User: A tryptophan sits on a beta sheet of the ferroxidase from Puccinia coronata f. sp. avenae, where a two-helix minibinder of 64 residues is modelled to rest.

Target: MTLGHNQPSLPSDSHMKRVYFSSHSCPPPSFTASNLDIQEFHQISDQTLDSLSEILERLVELDHPKVTGWDVDYSSGVMNFSLGDHGTYVLNKQPPNKQIWLSSPFSGPKRFDYDKEQKCWFYGREGSELMSLLRTEIDKILEDNSFSSLLTHHS

Starting binder: MSRAERRREIKRRERKAVIANLRQLHEMLIRAAGESENEEDRLERIEEIEDHIAFLEEILEELQ

Here is the predicted structure of the unmutated complex.
Amino acid sequence: MTLGHNQPSLPSDSHMKRVYFSSHSCPPPSFTASNLDIQEFHQISDQTLDSLSEILERLVELDHPKVTGWDVDYSSGVMNFSLGDHGTYVLNKQPPNKQIWLSSPFSGPKRFDYDKEQKCWFYGREGSELMSLLRTEIDKILEDNSFSSLLTHHS
Amino acid sequence: MSRAERRREIKRRERKAVIANLRQLHEMLIRAAGESENEEDRLERIEEIEDHIAFLEEILEELQ
């Protein structure tokens, strides 16, 4: 079946009336894996993991009852983020594939490609975006928006 | 704490975290065989889990 031309009709409404992302009939945003050279890959992935490391350091230092015993360590392209008894995230750079790999203690392994236009890492098999996945899983454990708030206010 | 002691402490914590993640990946590998009716999709997922296990085993060996 041939889809017509691209479309795009944009919702120009500043407040989207149909509050998306929970609708079964509305697909998630499409992501496209960009063709990165190796220097671009390292620059972008290092920026991503360095920023995430800073955010997680702030998270584990919060005066929050549920982060007791949590810890984050990032070195040599490998990040270990421990959530105490809930398990440990491992994120790492995979230069041969130009991907970031994630081992989630809740949802298992993911392999993220980068979309330069949307400026995000996404997992094509699921259509999931890296920071959104982490936000969803971690906020569920914290039972509040402490992690999401740090992500929003990080510069 | 000396710089050498701090490095040993960091490696110890990293090793512990990697071991815990490997255990979780092995449990996920066992479950993956039963989670998809499509054999090709199941084998692809098993390969992803096995690749992550192999990578973490390399990291664990470097942290000795």

How are edits to this binder judged?

Expert: Each variant is compared with the working design, the best one so far. Structures and outcomes alike come from computation, with no assay behind them.

User: What does L25Q do?

Expert: L25, on binder helix 1, rests against target P109. Predicted affinity rises sharply, and the edit is kept. Glutamine only grazes target G108 and P109, but the binder shifts, and its R7 and K11 form salt bridges with target D73, while its E14 no longer sits near that like charge. The new placement probably explains the gain.

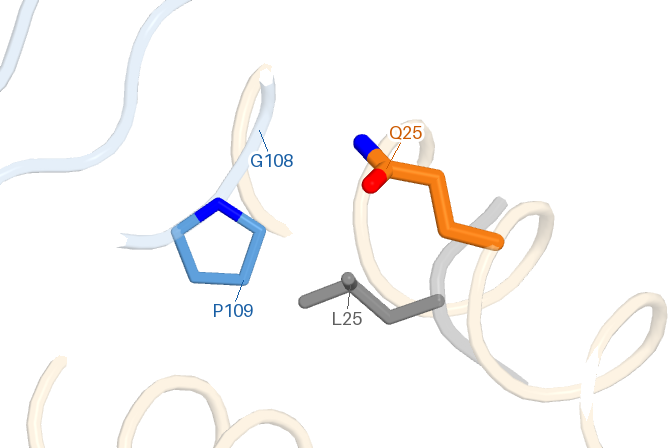
L25Q by target G108 and P109, with the old binder overlaid on the new pose, the old side chain gray, the new orange and target residues blue. The close-ups each come from a single predicted structure, whose polar contacts are dashed; the text goes by what most predictions agree on, which may be fewer bonds.

User: What about E14A/D41E?

Expert: Binder E14 hydrogen-bonds to target N80 and S82 and touches T88; binder D41 pairs with target R125. The calculation disfavors this variant. Alanine keeps only the T88 contact, and the longer glutamate hardly meets R125. Either loss of polar contacts could be responsible.

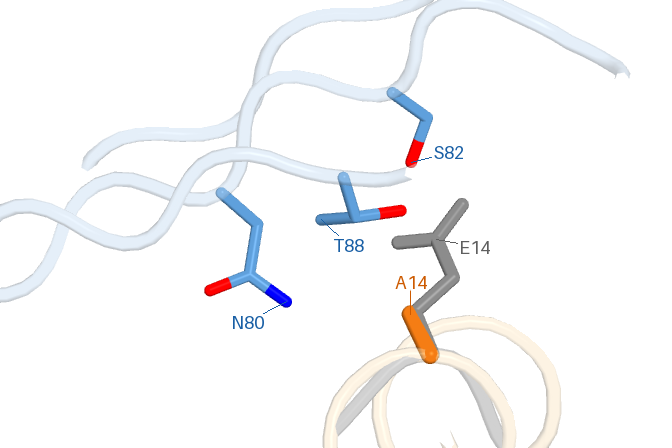
E14A with target N80, S82 and T88.

User: And H52W/F55L, on helix 2?

Expert: Binder H52 lies against target W101, the sheet's tryptophan, and P109, and hydrogen-bonds to S103; binder F55 touches target N92. The predicted loss is large. The new tryptophan adds contacts with target V90 and L102, and leucine reaches N92 and W101. More contact need not mean better fit, though this pair alone cannot apportion the loss.

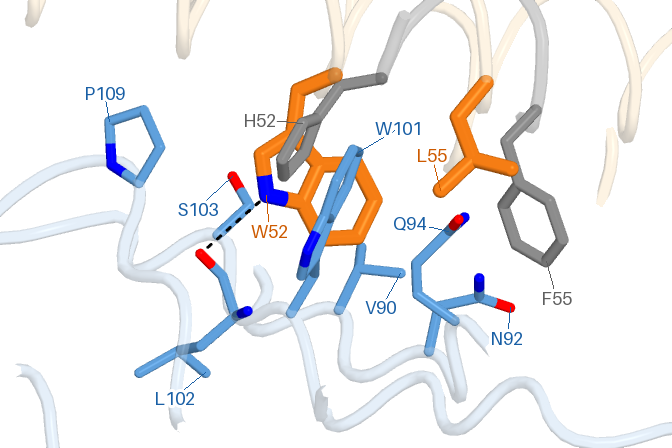
H52W/F55L among target V90, N92, W101, L102, S103 and P109.

User: How does R15I fare?

Expert: R15, on binder helix 1, hydrogen-bonds to target N80. Predicted binding is improved, so R15I joins L25Q in the working design. Isoleucine scarcely meets N80, but binder K11 gains hydrogen bonds to target S75 and the V78 backbone. Removing the arginine may let that nearby lysine settle against the sheet.

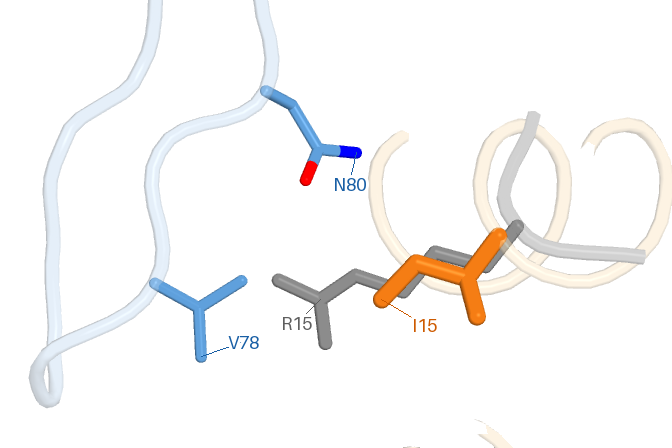
R15I near target V78 and N80.

User: What happens with D41W?

Expert: D41, on binder helix 2, forms a salt bridge with R125 in a target loop. The edit is predicted to be neutral and is not kept. Tryptophan only brushes R125, while binder R45 trades a salt bridge with target E126 for hydrogen bonds to the S107 and P109 backbone, perhaps compensating.

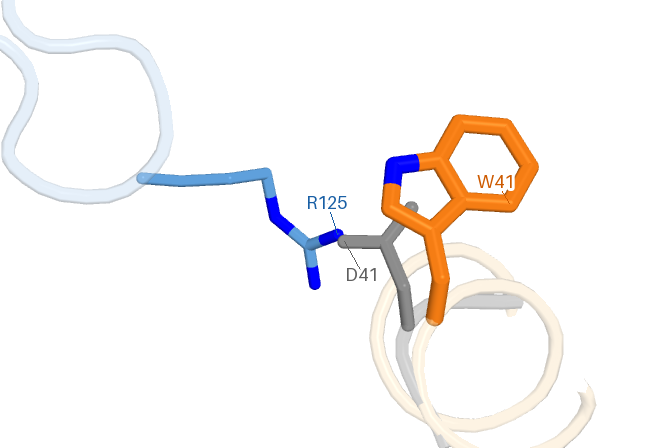
D41W beside target R125.

User: And I49L?

Expert: I49, on binder helix 2, leans on target P109. Predicted binding is unchanged, so isoleucine stays. Leucine covers the same proline, suggesting that either hydrophobic shape serves, although binder L22 loses its contact there.

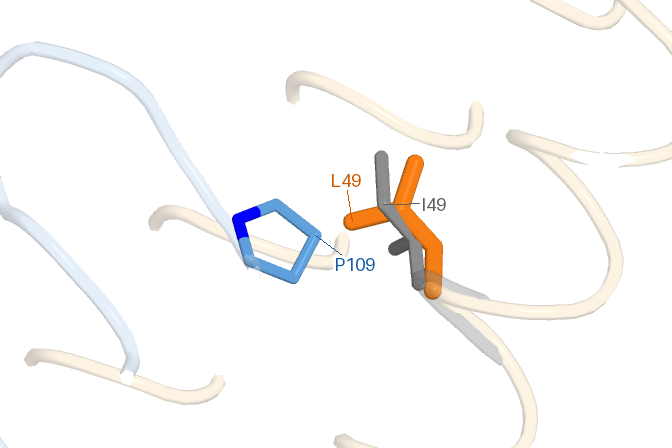
I49L beside target P109.

User: What does H52W do alone?

Expert: The histidine contacts target W101 and P109 and hydrogen-bonds to S103. Predicted affinity falls. Tryptophan spreads across target V90, W101, L102, S103 and P109, with a hydrogen bond to the L102 backbone replacing the one to S103. Its double ring may be too bulky to sit comfortably.

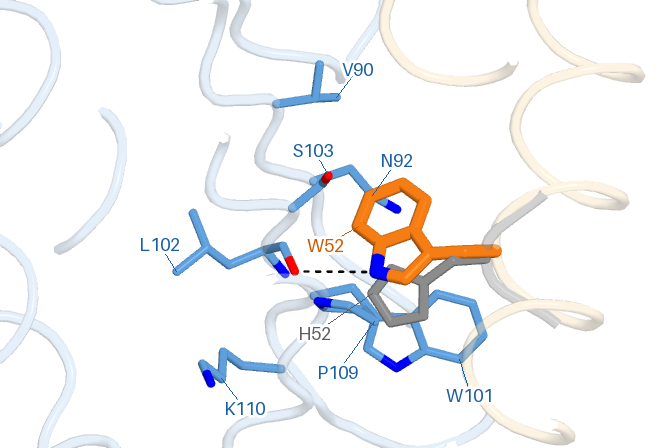
H52W among target V90, W101, L102, S103 and P109.

User: How about I15V/F55H?

Expert: Binder I15 grazes target N80, and binder F55 lies against target N92 and Q94. The pair is predicted to be deleterious. Valine makes only marginal contacts, while histidine hydrogen-bonds to N92 and Q94 and touches target W101. Those bonds may not repay the cost of taking a polar ring out of water, but neither edit is isolated.

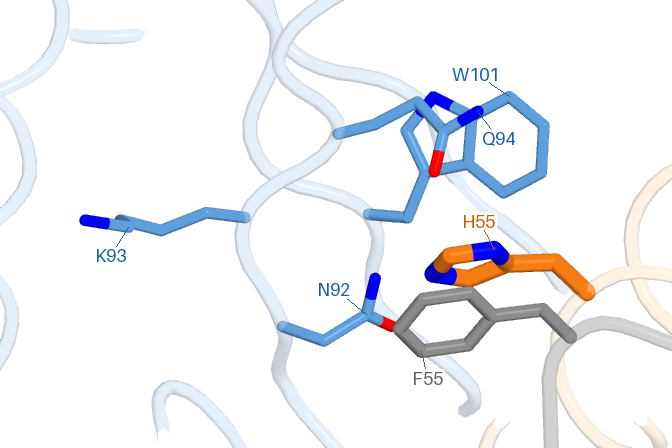
F55H with target N92, Q94 and W101.

User: What comes of E14R/L22F?

Expert: On helix 1, binder E14 hydrogen-bonds to target N80, and binder L22 touches target P109. Predicted affinity holds about level, and neither edit is adopted. Arginine forms a salt bridge with target D71, and phenylalanine covers target S103, G108 and P109. However, binder K11 loses hydrogen bonds to target S75 and V78, possibly cancelling any benefit.

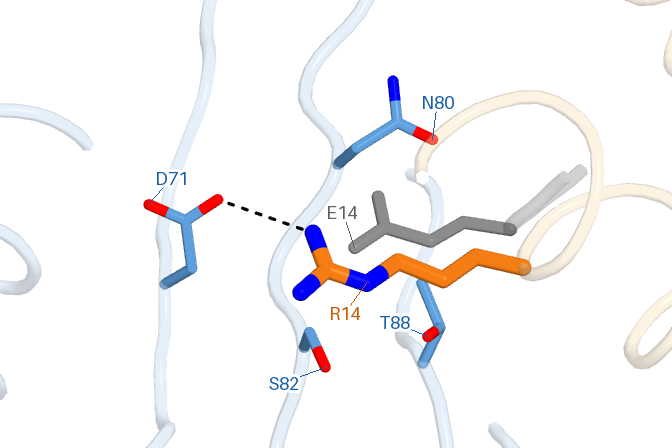
E14R with target D71, N80, S82 and T88.

User: And H26R/H52F?

Expert: Binder H26, on helix 1, has no persistent target contact; binder H52 still meets target W101, S103 and P109. The calculation favors this variant, and both edits enter the working design. Arginine also stays clear of the target, while phenylalanine lies against W101, L102, S103 and P109 without the hydrogen bond. A single nonpolar ring plausibly suits this largely hydrophobic patch, though H26R could contribute too.

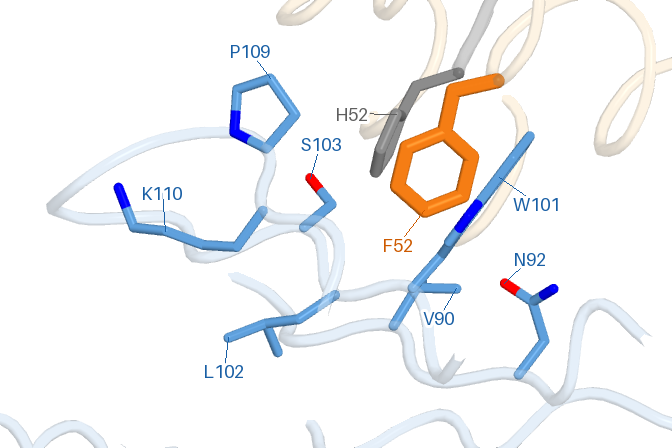
H52F among target W101, L102, S103 and P109.

User: What does L63Q do?

Expert: L63, near the end of binder helix 2, only skims target S76. Predicted binding is reduced. Glutamine finds no lasting partner, and binder K11 loses hydrogen bonds to target N80 and the D73 backbone while gaining one to S75. The effect may be indirect, since the local contacts explain little.

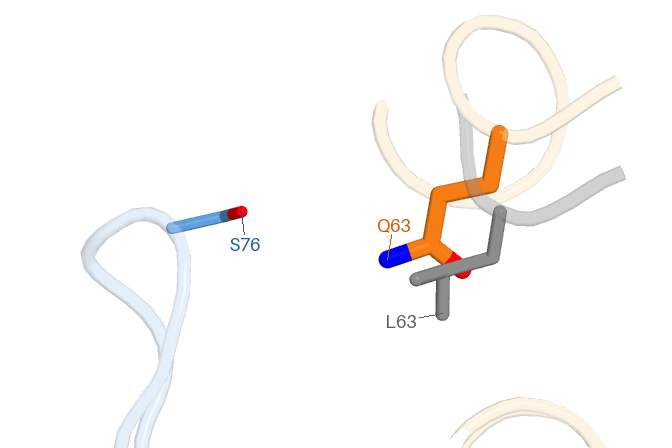
L63Q near target S76.

User: How does V18T compare?

Expert: V18, on binder helix 1, sits against target V90. The calculation shows no clear preference, and valine remains. Threonine keeps the contact, probably because it has much the same branched shape.

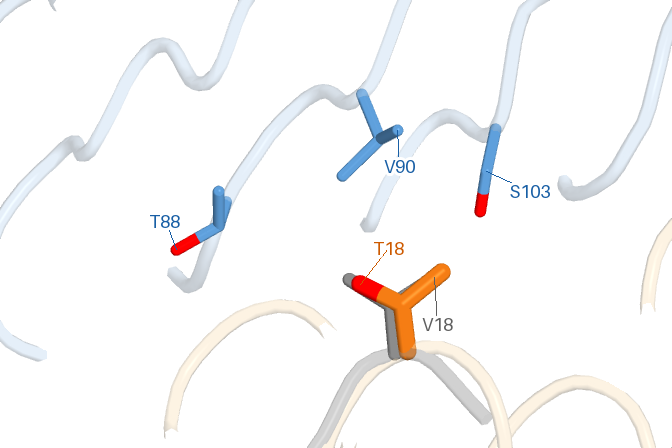
V18T with target T88, V90 and S103.

User: What about Q25H?

Expert: Binder Q25 lightly touches target G108 and P109. This edit is predicted to be neutral and is left out. Histidine rests more fully on the proline, so closer contact there seems to offer no advantage in itself.

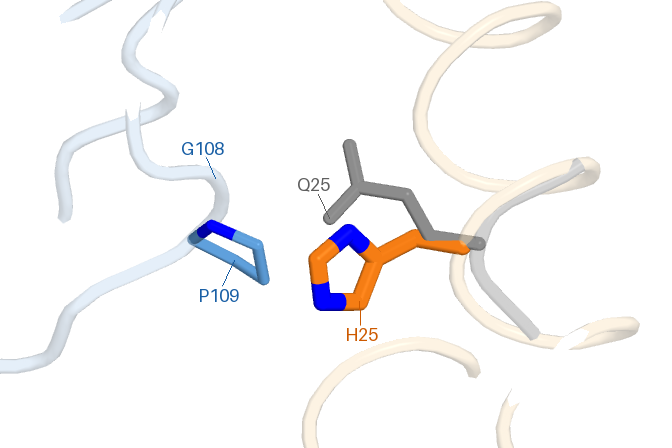
Q25H beside target G108 and P109.

User: And F52M?

Expert: Binder F52 covers target W101, L102, S103 and P109. The result is a predicted loss. Methionine reaches the same residues, so the difference may lie in shape: a flat, rigid ring could fit more snugly than a flexible chain.

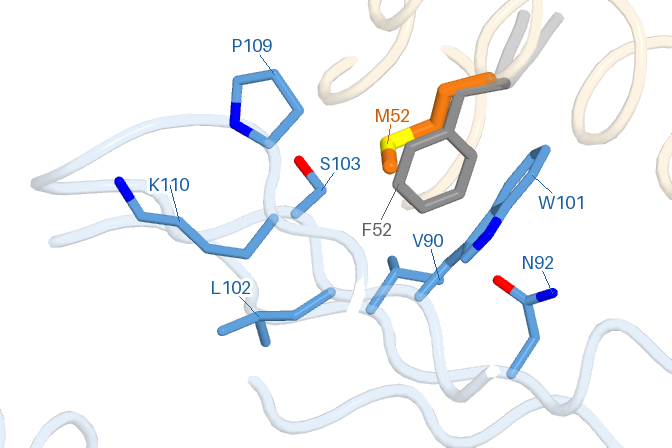
F52M among target W101, L102, S103 and P109.

User: What happens with E44L?

Expert: E44, on binder helix 2, makes a salt bridge with target R125. The edit is disfavored by the calculation. Leucine still touches the arginine but cannot balance its charge, which is the likely cost.

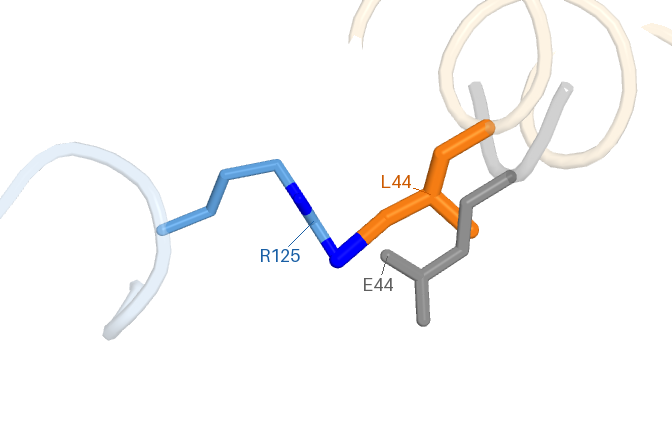
E44L beside target R125.

User: How does I15R/Q25L fare?

Expert: Binder I15 just brushes target N80, as binder Q25 does target G108 and P109. With both starting residues restored, predicted affinity falls steeply. Arginine has no stable contact, leucine returns to P109, and the binder shifts, costing its K11 the hydrogen bonds to the target's D73 and V78 backbone. These positions appear to govern placement despite touching so little.

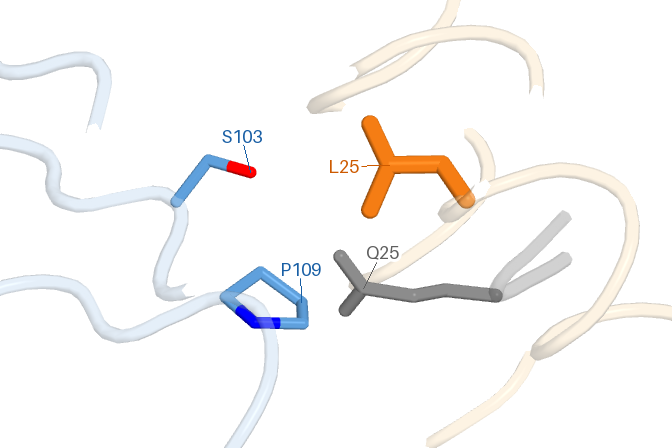
Q25L near target S103 and P109, with the old binder overlaid on the new pose.

User: And E44L/E48A?

Expert: Both binder glutamates form salt bridges with target R125, and E48 also touches target R111 and hydrogen-bonds to Y123. Predicted binding is greatly reduced. Leucine rests on R125 and alanine on target P109, with those polar links gone. The loss exceeds that of E44L alone, suggesting that E48 makes its own contribution.

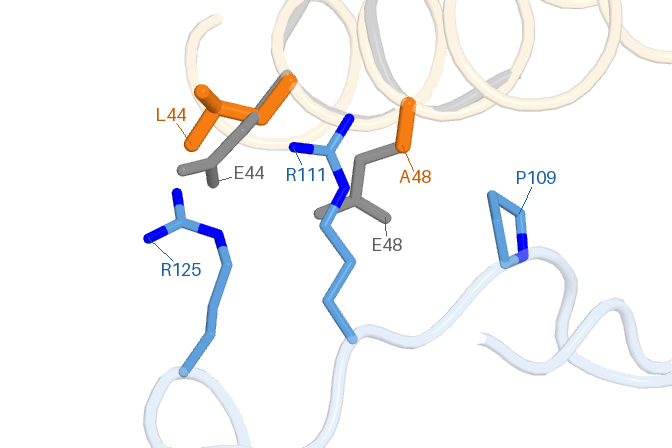
E44L/E48A with target P109, R111 and R125, the old binder overlaid on the new pose.

User: Which design is best overall?

Expert: It is the working design carrying R15I/L25Q/H26R/H52F, with a large predicted gain over the start and a confidently modelled interface.

Final binder: MSRAERRREIKRREIKAVIANLRQQREMLIRAAGESENEEDRLERIEEIEDFIAFLEEILEELQ

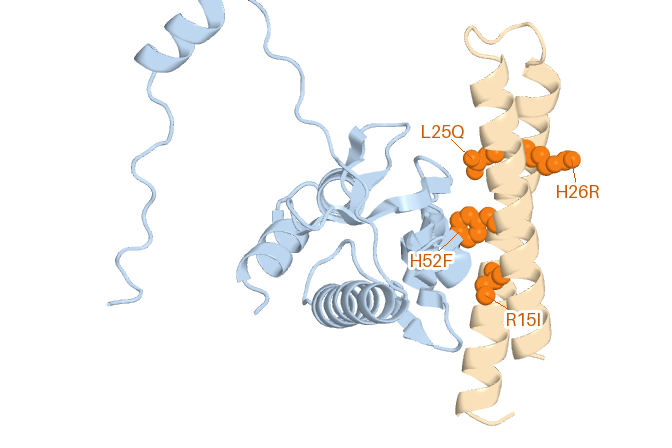
The final complex, with the target pale blue, the binder pale orange and the side chains changed by R15I/L25Q/H26R/H52F as orange spheres.

User: What does this target want from a binder?

Expert: The predictions favor phenylalanine at binder position 52, against target W101, L102, S103 and P109, over flexible methionine; bulky tryptophan does worse than the original histidine. Hydrophobic side chains surround it: binder V18 on target V90, binder L22 and I49 on target P109, and binder F55 and I59 on target V78. Similar-sized replacements are tolerated at 18 and 49.

They also favor glutamates at binder positions 44 and 48, facing target R125, while the salt bridge from position 41 appears dispensable. Across the site, binder K11 engages target D73, V78 and N80, and binder E14 hydrogen-bonds to N80, an arrangement apparently helped by isoleucine at 15 and glutamine or histidine at 25.

The calculation disfavors restoring leucine at 25 and arginine at 15, making the acidic pair nonpolar, and putting glutamine at 63. Added contacts alone are a poor guide here, because a residue at the edge can change how the whole binder is predicted to sit.